Researcher: The target is a bacterial protein containing a DUF1330 domain, and the binder is a 63-residue helical minibinder.

Target sequence: MQYSVEVFINLYGSGEGLPTTTQWETLLKGDMNSPLTVVNFFKLKDRADTTLTNGKEMTGSEAFATYAETSVPKVSEVGGHFLLRGTVEGNLIGNDSTQWDIIAIGQYPQREYFLKLFKDDEYQKAFKFRRAALEKQNVFLINAM

Starting binder: SRRRSARLALARLFVANDEDLRRYLESGKGASASSLYEFLRKKGYSEREAEAVVLWYFFFRAP

The two are predicted to dock like this:
Amino acid sequence: MQYSVEVFINLYGSGEGLPTTTQWETLLKGDMNSPLTVVNFFKLKDRADTTLTNGKEMTGSEAFATYAETSVPKVSEVGGHFLLRGTVEGNLIGNDSTQWDIIAIGQYPQREYFLKLFKDDEYQKAFKFRRAALEKQNVFLINAM
Amino acid sequence: SRRRSARLALARLFVANDEDLRRYLESGKGASASSLYEFLRKKGYSEREAEAVVLWYFFFRAP
Repeated sequence: MQYSVEVFINLYGSGEGLPTTTQWETLLKGDMNSPLTVVNFFKLKDRADTTLTNGKEMTGSEAFATYAETSVPKVSEVGGHFLLRGTVEGNLIGNDSTQWDIIAIGQYPQREYFLKLFKDDEYQKAFKFRRAALEKQNVFLINAM
Repeated sequence: SRRRSARLALARLFVANDEDLRRYLESGKGASASSLYEFLRKKGYSEREAEAVVLWYFFFRAP
């Protein structure tokens, strides 16, 4: 089976910074030919997790840029694009003591293109730098209306 | 994160105003985040400034 929860768990494993079984199921249940919008909220670490950078000391920003070096071109290669990439200036409303650093919105004409991104060998290798860089994240699957 | 956002907003100006940095980027020698970060630090950019430039270059600049 080209796309299954088992395939993605085998490629990425489980744990912090990775989709759970249920989260992979939610992604896989959608129509592969329908558009998908993905909203990312990122909070960067000051220092990257060296267990995920092959032992290299890096700042969180440097590690995230290392991920972006591969991932940004790959998004275009699979047919996606960014609707927005921005830094968070602050809250206008709300009292959240944990602030996000970056918001990024990707759009894929077909859900399958987002799955192709995860299946790409180079994207897979780069993804651990994203995991090393992030203090926390939320990634939302969005129906564009 | 307000200070990070402000420094990221200035990263474009650093590239616009530093001819050595522009030449380095145009040469292809900054093809990796680590090599670009090292160049910036050796050139005298602070850690925070170097972080902002590498994030801008690899993640924020279009396309």

What is the site like?

Modeller: A target helix spanning Ser61 to Val72 lies beside strands bearing Leu44, Arg85 to Val88, Asp101, Ile102 and Ala104. The binder meets them with helices 1, 3 and 4. All structures and binding outcomes here are predictions, with no measurements behind them.

Researcher: E51D shortens the binder's Glu51 in helix 4, which hydrogen-bonds to target Thr59 and touches Ser61. Any binding benefit?

Modeller: Yes, a predicted benefit, making this mutant the current lead. Asp51 keeps the same contacts, so they don't explain the gain.

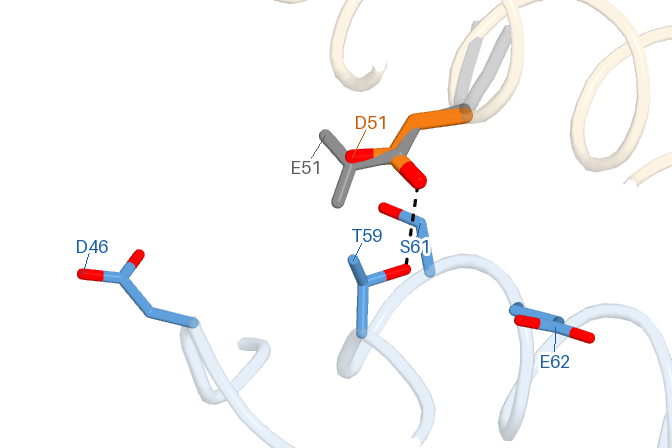
E51D near target Thr59 and Ser61, with the old side chain gray, the new one orange and target residues blue. In every panel, a dashed line is a polar contact in that particular model; the text follows the consensus of the predictions, so the two can differ.

Researcher: Binder Ser34, in helix 3, hydrogen-bonds to target Lys56 and Glu62. Is S34T an improvement over the current lead?

Modeller: No, it's predicted to be on par, so serine stays. Thr34 trades those bonds for packing against Lys56, suggesting they aren't essential.

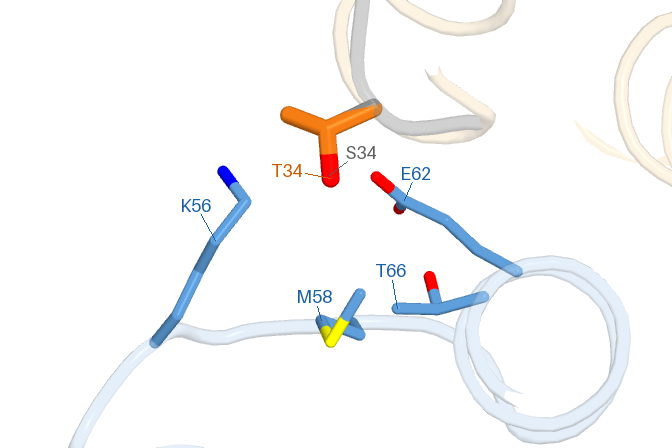
S34T beside target Lys56 and Glu62.

Researcher: Binder Arg3, in helix 1, has no lasting target contact. Would R3T bind less well?

Modeller: No, about as well in the model, and it isn't kept. Threonine doesn't engage the target either, which probably explains that.

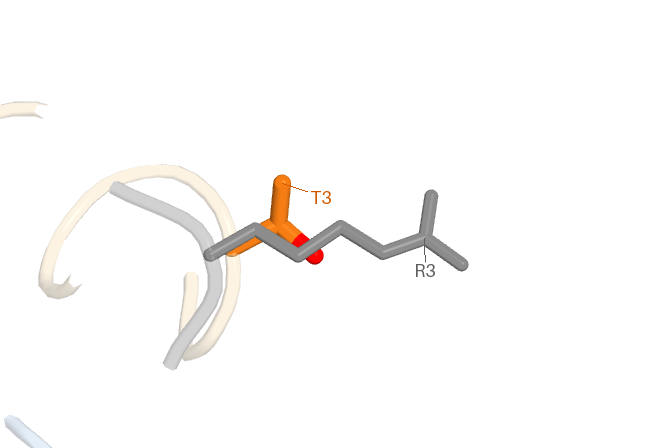
R3T, with no target residue near enough to show.

Researcher: Next is R4F/L40A/D51S/A62T. Binder Arg4, in helix 1, touches target Leu44 and forms a salt bridge with Asp101, while binder Asp51 meets target Thr59 and Ser61. The binder's Leu40 in helix 3 and loop residue Ala62 make no stable contact. Is binding up, down or flat?

Modeller: Up, by prediction, and this becomes the current lead. Phe4 gives up the salt bridge but lies against target Leu44, Thr87, Asp101 and Ile102. Ser51 keeps only the hydrogen bond to target Thr59, Thr62 grazes target Arg85, and Ala40 stays uninvolved. Binder Ser1 gains a backbone hydrogen bond with target Val88, binder Ser5 reaches target Glu89, and binder Ser34 loses its bond to target Glu62. Covering nonpolar strand surface with a ring plausibly helps, but no substitution can be credited alone.

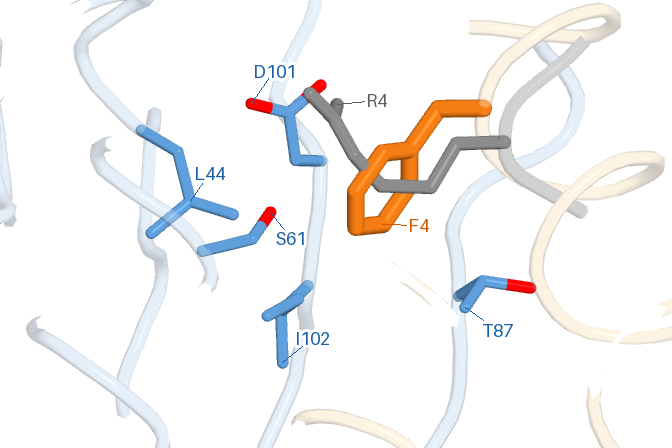
R4F among target Leu44, Thr87, Asp101 and Ile102.

Researcher: F4L/Y37V/V53I/T62L changes that ring and Thr62, plus binder Tyr37, which touches target Glu62 from helix 3, and binder Val53, off the interface in helix 4. Any benefit?

Modeller: No benefit and no harm is predicted, so the lead stands. Leu4 loses target Leu44, Val37 still touches Glu62, and Leu62 makes a backbone hydrogen bond to target Arg85. Gains and losses may cancel.

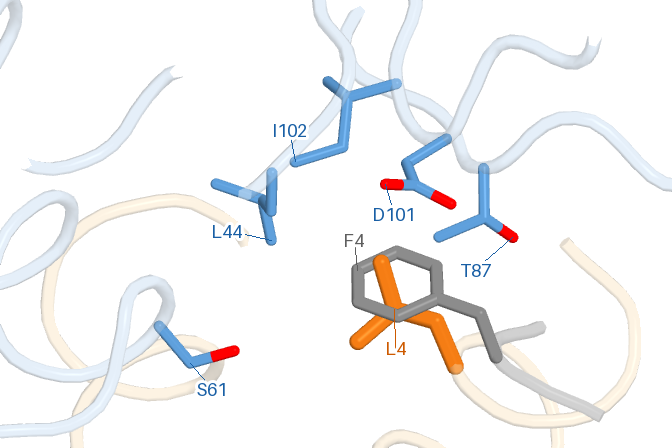
F4L near target Leu44, Thr87 and Ile102.

Researcher: Binder Ser5, in helix 1, hydrogen-bonds to target Thr87 and touches Glu89. Is S5A an improvement?

Modeller: No, computed binding is on par. Ala5 keeps the Glu89 contact but lacks the hydroxyl that bonded to Thr87. A new backbone bond between binder Ser1 and target Trp100 may compensate.

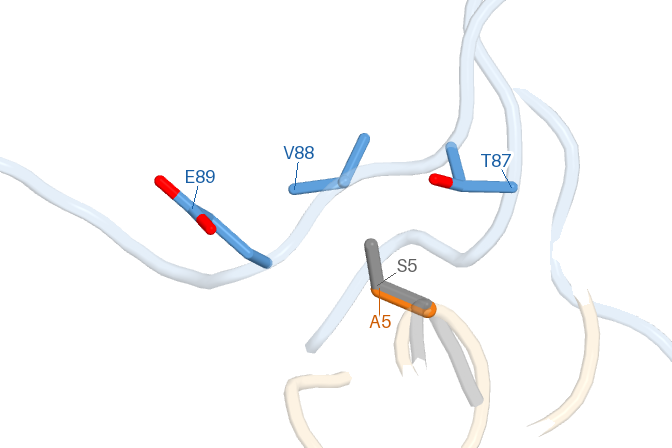
S5A beside target Thr87, Val88 and Glu89.

Researcher: Binder Ser32, in a loop, just brushes target Glu69. Would S32T bind less well?

Modeller: No, it's expected to bind about as well. Thr32 rests more fully on Glu69, apparently too small a change to matter.

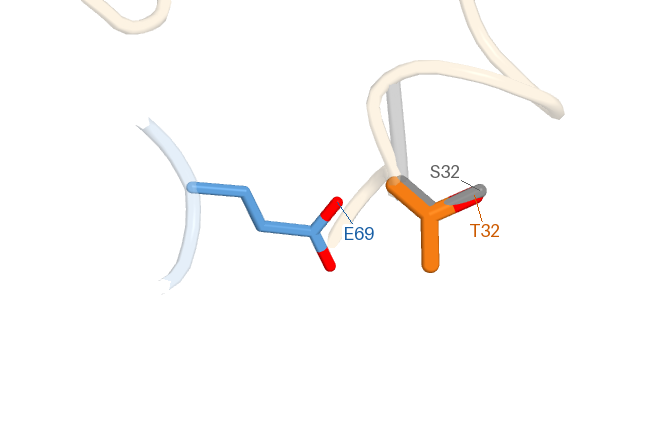
S32T next to target Glu69.

Researcher: Binder Ala33, in helix 3, sits against target Ala65 and Thr66, with a backbone hydrogen bond to Glu69. Up, down or flat for A33Q?

Modeller: Down, in the prediction. Gln33 keeps those contacts and adds a hydrogen bond to Thr66. However, binder Ser34 loses its bond to target Lys56, binder Phe58 leaves target Ala65, and binder Glu47 nears the like-charged target Glu62. The longer side chain may nudge the helices out of their fit.

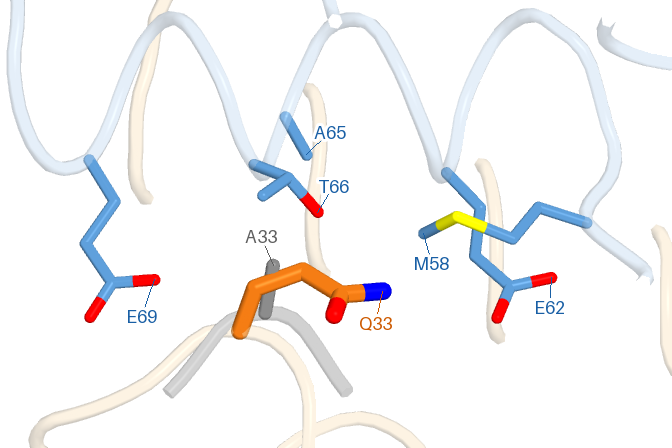
A33Q against target Ala65, Thr66 and Glu69.

Researcher: Binder Phe60, in helix 4, covers target Arg85, Gly86, Thr87 and Ile102. Any benefit from F60E?

Modeller: None. It's a large predicted liability. Glu60 only skims that strand and loses Ile102, and binder Ser1's bond to target Val88 disappears. Glycine leaves a flat surface that suits a ring, whereas a carboxylate would probably pay heavily to shed its water there.

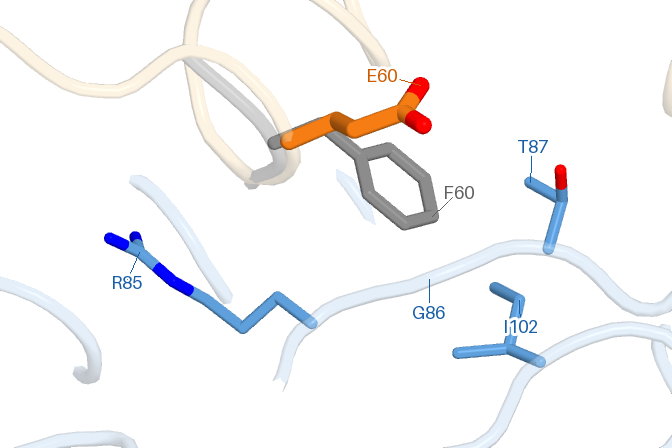
F60E over target Arg85, Gly86, Thr87 and Ile102.

Researcher: S34T comes up again, now with binder Ser34 bonded only to target Lys56. Does it improve on this lead?

Modeller: No, it's again modelled as on par. Packing against Lys56 replaces the hydrogen bond, so either seems adequate.

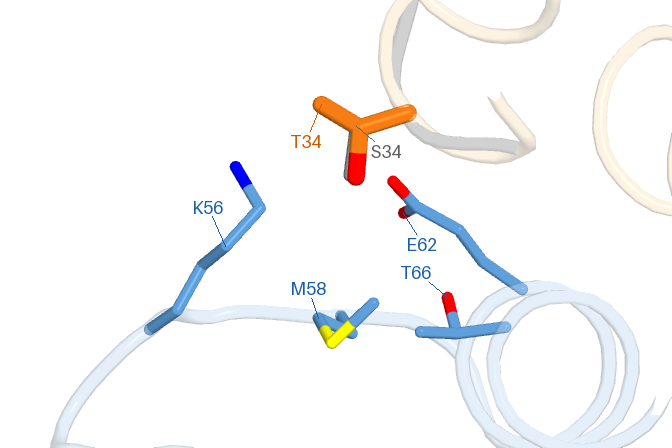
S34T near target Lys56, Met58 and Glu62.

Researcher: Consider S1H/L8Y/F58S/F60Q. Binder Ser1 bonds to target Val88, Leu8 in binder helix 1 touches target Thr87, Phe58 in binder helix 4 lies on target Ala65 and Glu69, and binder Phe60 covers the strand. Would this mutant bind less well?

Modeller: Yes, far less well by prediction. No reliable placement emerges, so its contacts are unknown. Swapping both rings for polar groups probably removes important packing, though the individual effects can't be separated.

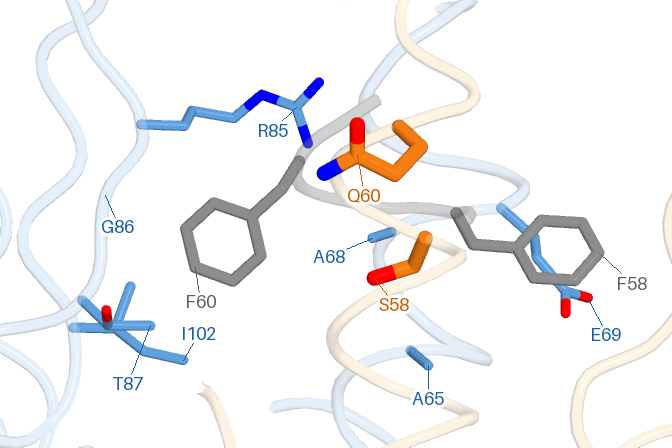
F58S/F60Q with target Ala65, Glu69, Gly86 and Ile102.

Researcher: S1W/F4L/F59V/F60L alters the binder's strand contacts at Ser1, Phe4 and Phe60, plus Phe59 in helix 4, which nestles among target Phe64, Ala68, Val72, Arg85, Ile102 and Ala104. Up, down or flat?

Modeller: Predicted binding is sharply down. Val59 keeps target Phe64, Ala68 and a backbone bond to Arg85, but misses the rest of the pocket. Leu60 loses target Ile102, Leu4 loses target Leu44 and Thr87, and Trp1 finds no stable partner. The smaller side chains likely underfill the site despite being hydrophobic.

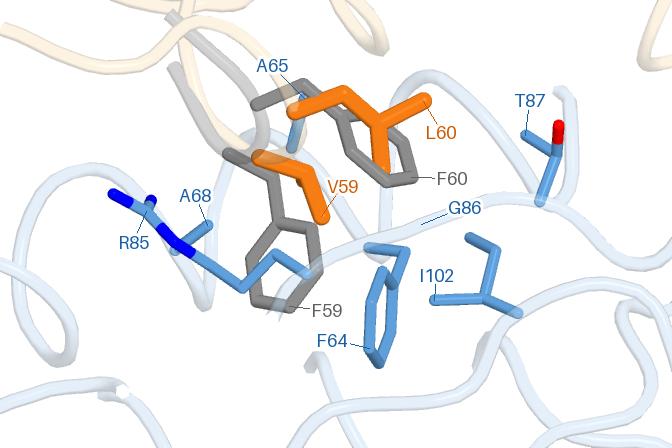
F59V/F60L near target Phe64, Ala68, Arg85 and Ile102.

Researcher: In F4Y/V54H/F58L/R61E, binder Phe4 starts on the strands, Val54 and Phe58 in binder helix 4 touch target Ala65, and binder loop residue Arg61 grazes target Arg85. Any benefit?

Modeller: None. It's a major computed liability, with no dependable binding arrangement. A bulkier, polar histidine facing Ala65 could be unwelcome, but that is conjecture.

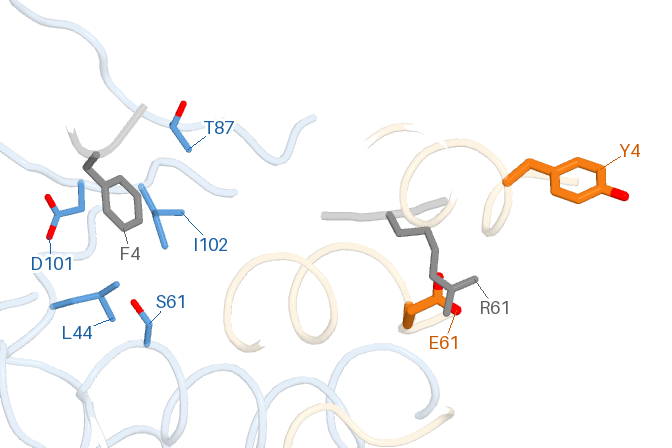
F4Y/R61E overlaid on the earlier design's pose, with target Leu44, Thr87, Asp101 and Ile102.

Researcher: Binder Leu8 leans on target Thr87. Is L8I an improvement?

Modeller: No, the prediction puts it level with the lead. Ile8 touches Thr87 too, so this similarly sized hydrophobe appears to do the same job.

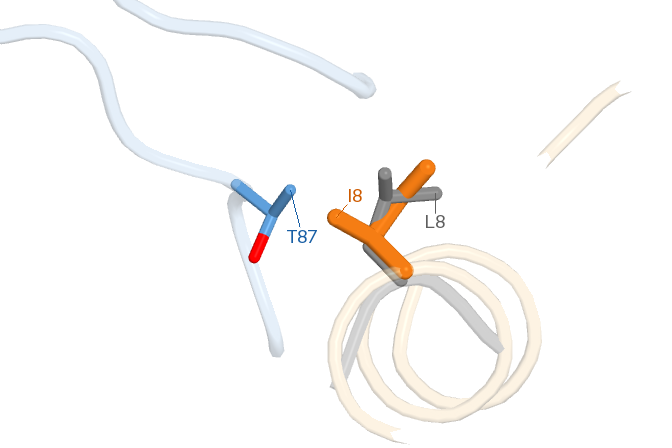
L8I beside target Thr87.

Researcher: Take A33L/Y37N/E47Y/F58Y. Binder Ala33, Tyr37 and Phe58 line the target helix, while Glu47 in binder helix 4 forms a salt bridge with target Arg47 and touches Thr59. Would it bind less well?

Modeller: Yes, it's expected to bind much less well. Leu33 shifts to target Lys56, Met58 and Glu62, and Asn37 disengages. Tyr47 bonds to target Glu62 in place of the salt bridge, and Tyr58 meets target Ala68 and Glu69. The binder seems displaced, perhaps partly by bulk at position 33.

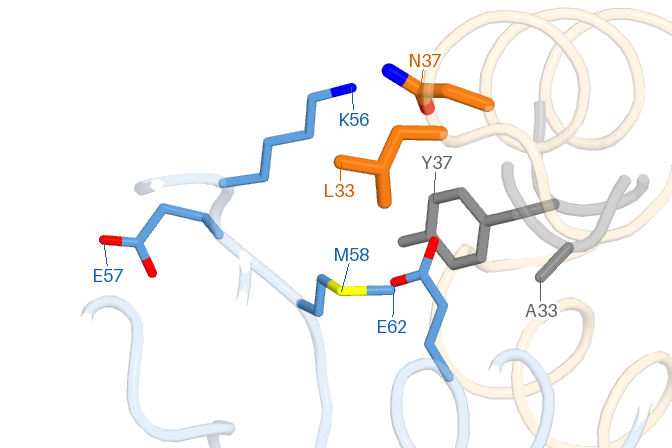
A33L/Y37N near target Lys56, Met58 and Glu62, with the old binder overlaid on the new pose.

Researcher: F4I/A33Y/Y37T/L55N changes binder Phe4 on the strands, binder Ala33 and Tyr37 along the target helix, and Leu55 in binder helix 4, which touches target Ser61 and Phe64. Up, down or flat?

Modeller: Far down in the model, which can't place the binder with confidence. Crowding at position 33 and a polar asparagine facing Phe64 are plausible causes, neither tested alone.

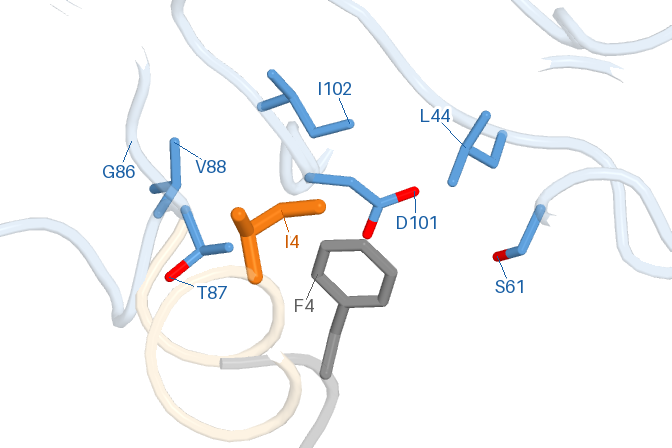
F4I overlaid on the earlier design's pose, near target Leu44, Thr87 and Ile102.

Researcher: Binder Phe4 contacts target Leu44, Thr87, Asp101 and Ile102. Any benefit from F4L alone?

Modeller: No predicted benefit, and no harm. Leu4 retains Thr87 and Ile102, which may suffice, although binder Ser1 and Ser5 lose their hydrogen bonds. That suggests the drop with S1W/F4L/F59V/F60L involved the other substitutions.

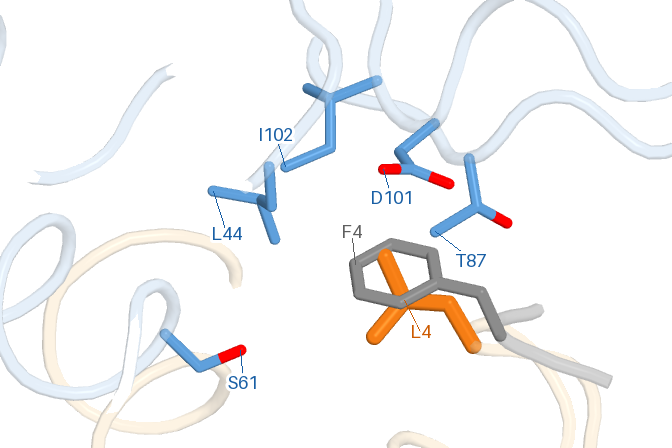
F4L among target Leu44, Thr87, Asp101 and Ile102.

Researcher: A31E/A33G/Y37F/F59H changes binder loop residue Ala31, which brushes target Glu69, binder Ala33 and Tyr37 on the target helix, and the pocket-filling Phe59. Is it an improvement?

Modeller: No, it's a large predicted step backward. His59 loses target Val72, Ile102 and Ala104, and Gly33 loses target Ala65 and Thr66, while Glu31 and Phe37 keep the earlier contacts. A smaller, polar ring probably suits the pocket poorly, though glycine may also loosen helix 3.

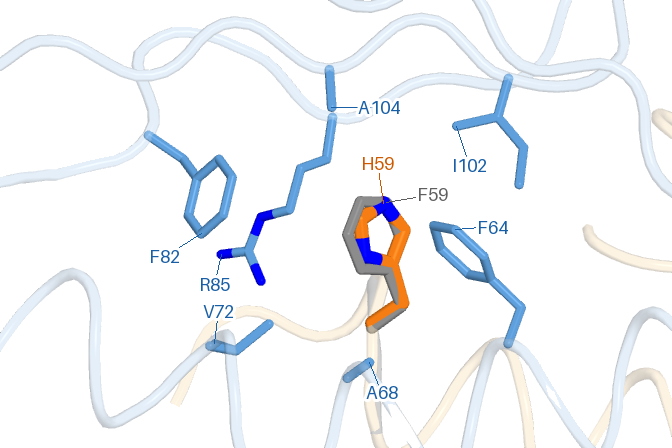
F59H among target Phe64, Ala68, Val72, Arg85, Ile102 and Ala104.

Researcher: Which design comes out best overall?

Modeller: The one carrying R4F/L40A/E51S/A62T relative to the start, with position 51 passing through aspartate. It is predicted to bind far better than the starting binder.

Its sequence: SRRFSARLALARLFVANDEDLRRYLESGKGASASSLYEFARKKGYSEREASAVVLWYFFFRTP

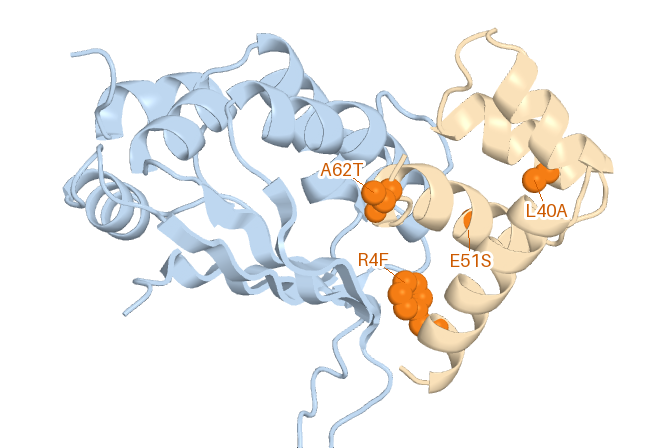
The final complex, with the target pale blue, the binder pale orange and side chains that differ from the start as orange spheres.

Researcher: So what does this target want from a binder?

Modeller: The predictions favor large hydrophobic rings on binder helix 4, with Phe59 in the pocket between the target's helix and strands, and Phe60 over target Gly86. Of those two, only Phe60 is tested alone. Binder Val54, Leu55 and Phe58 add nonpolar packing along the target helix, though their individual worth is unresolved.

They also favor phenylalanine or leucine at binder position 4, against target Thr87 and Ile102, a compact alanine at 33, and a short hydrogen-bonding side chain at 51, facing target Thr59. Binder positions 5, 8, 32 and 34 tolerate conservative substitutions. The predictions argue against added bulk at 33, a negative charge at 60, and combinations that shrink the helix 4 rings or make them polar.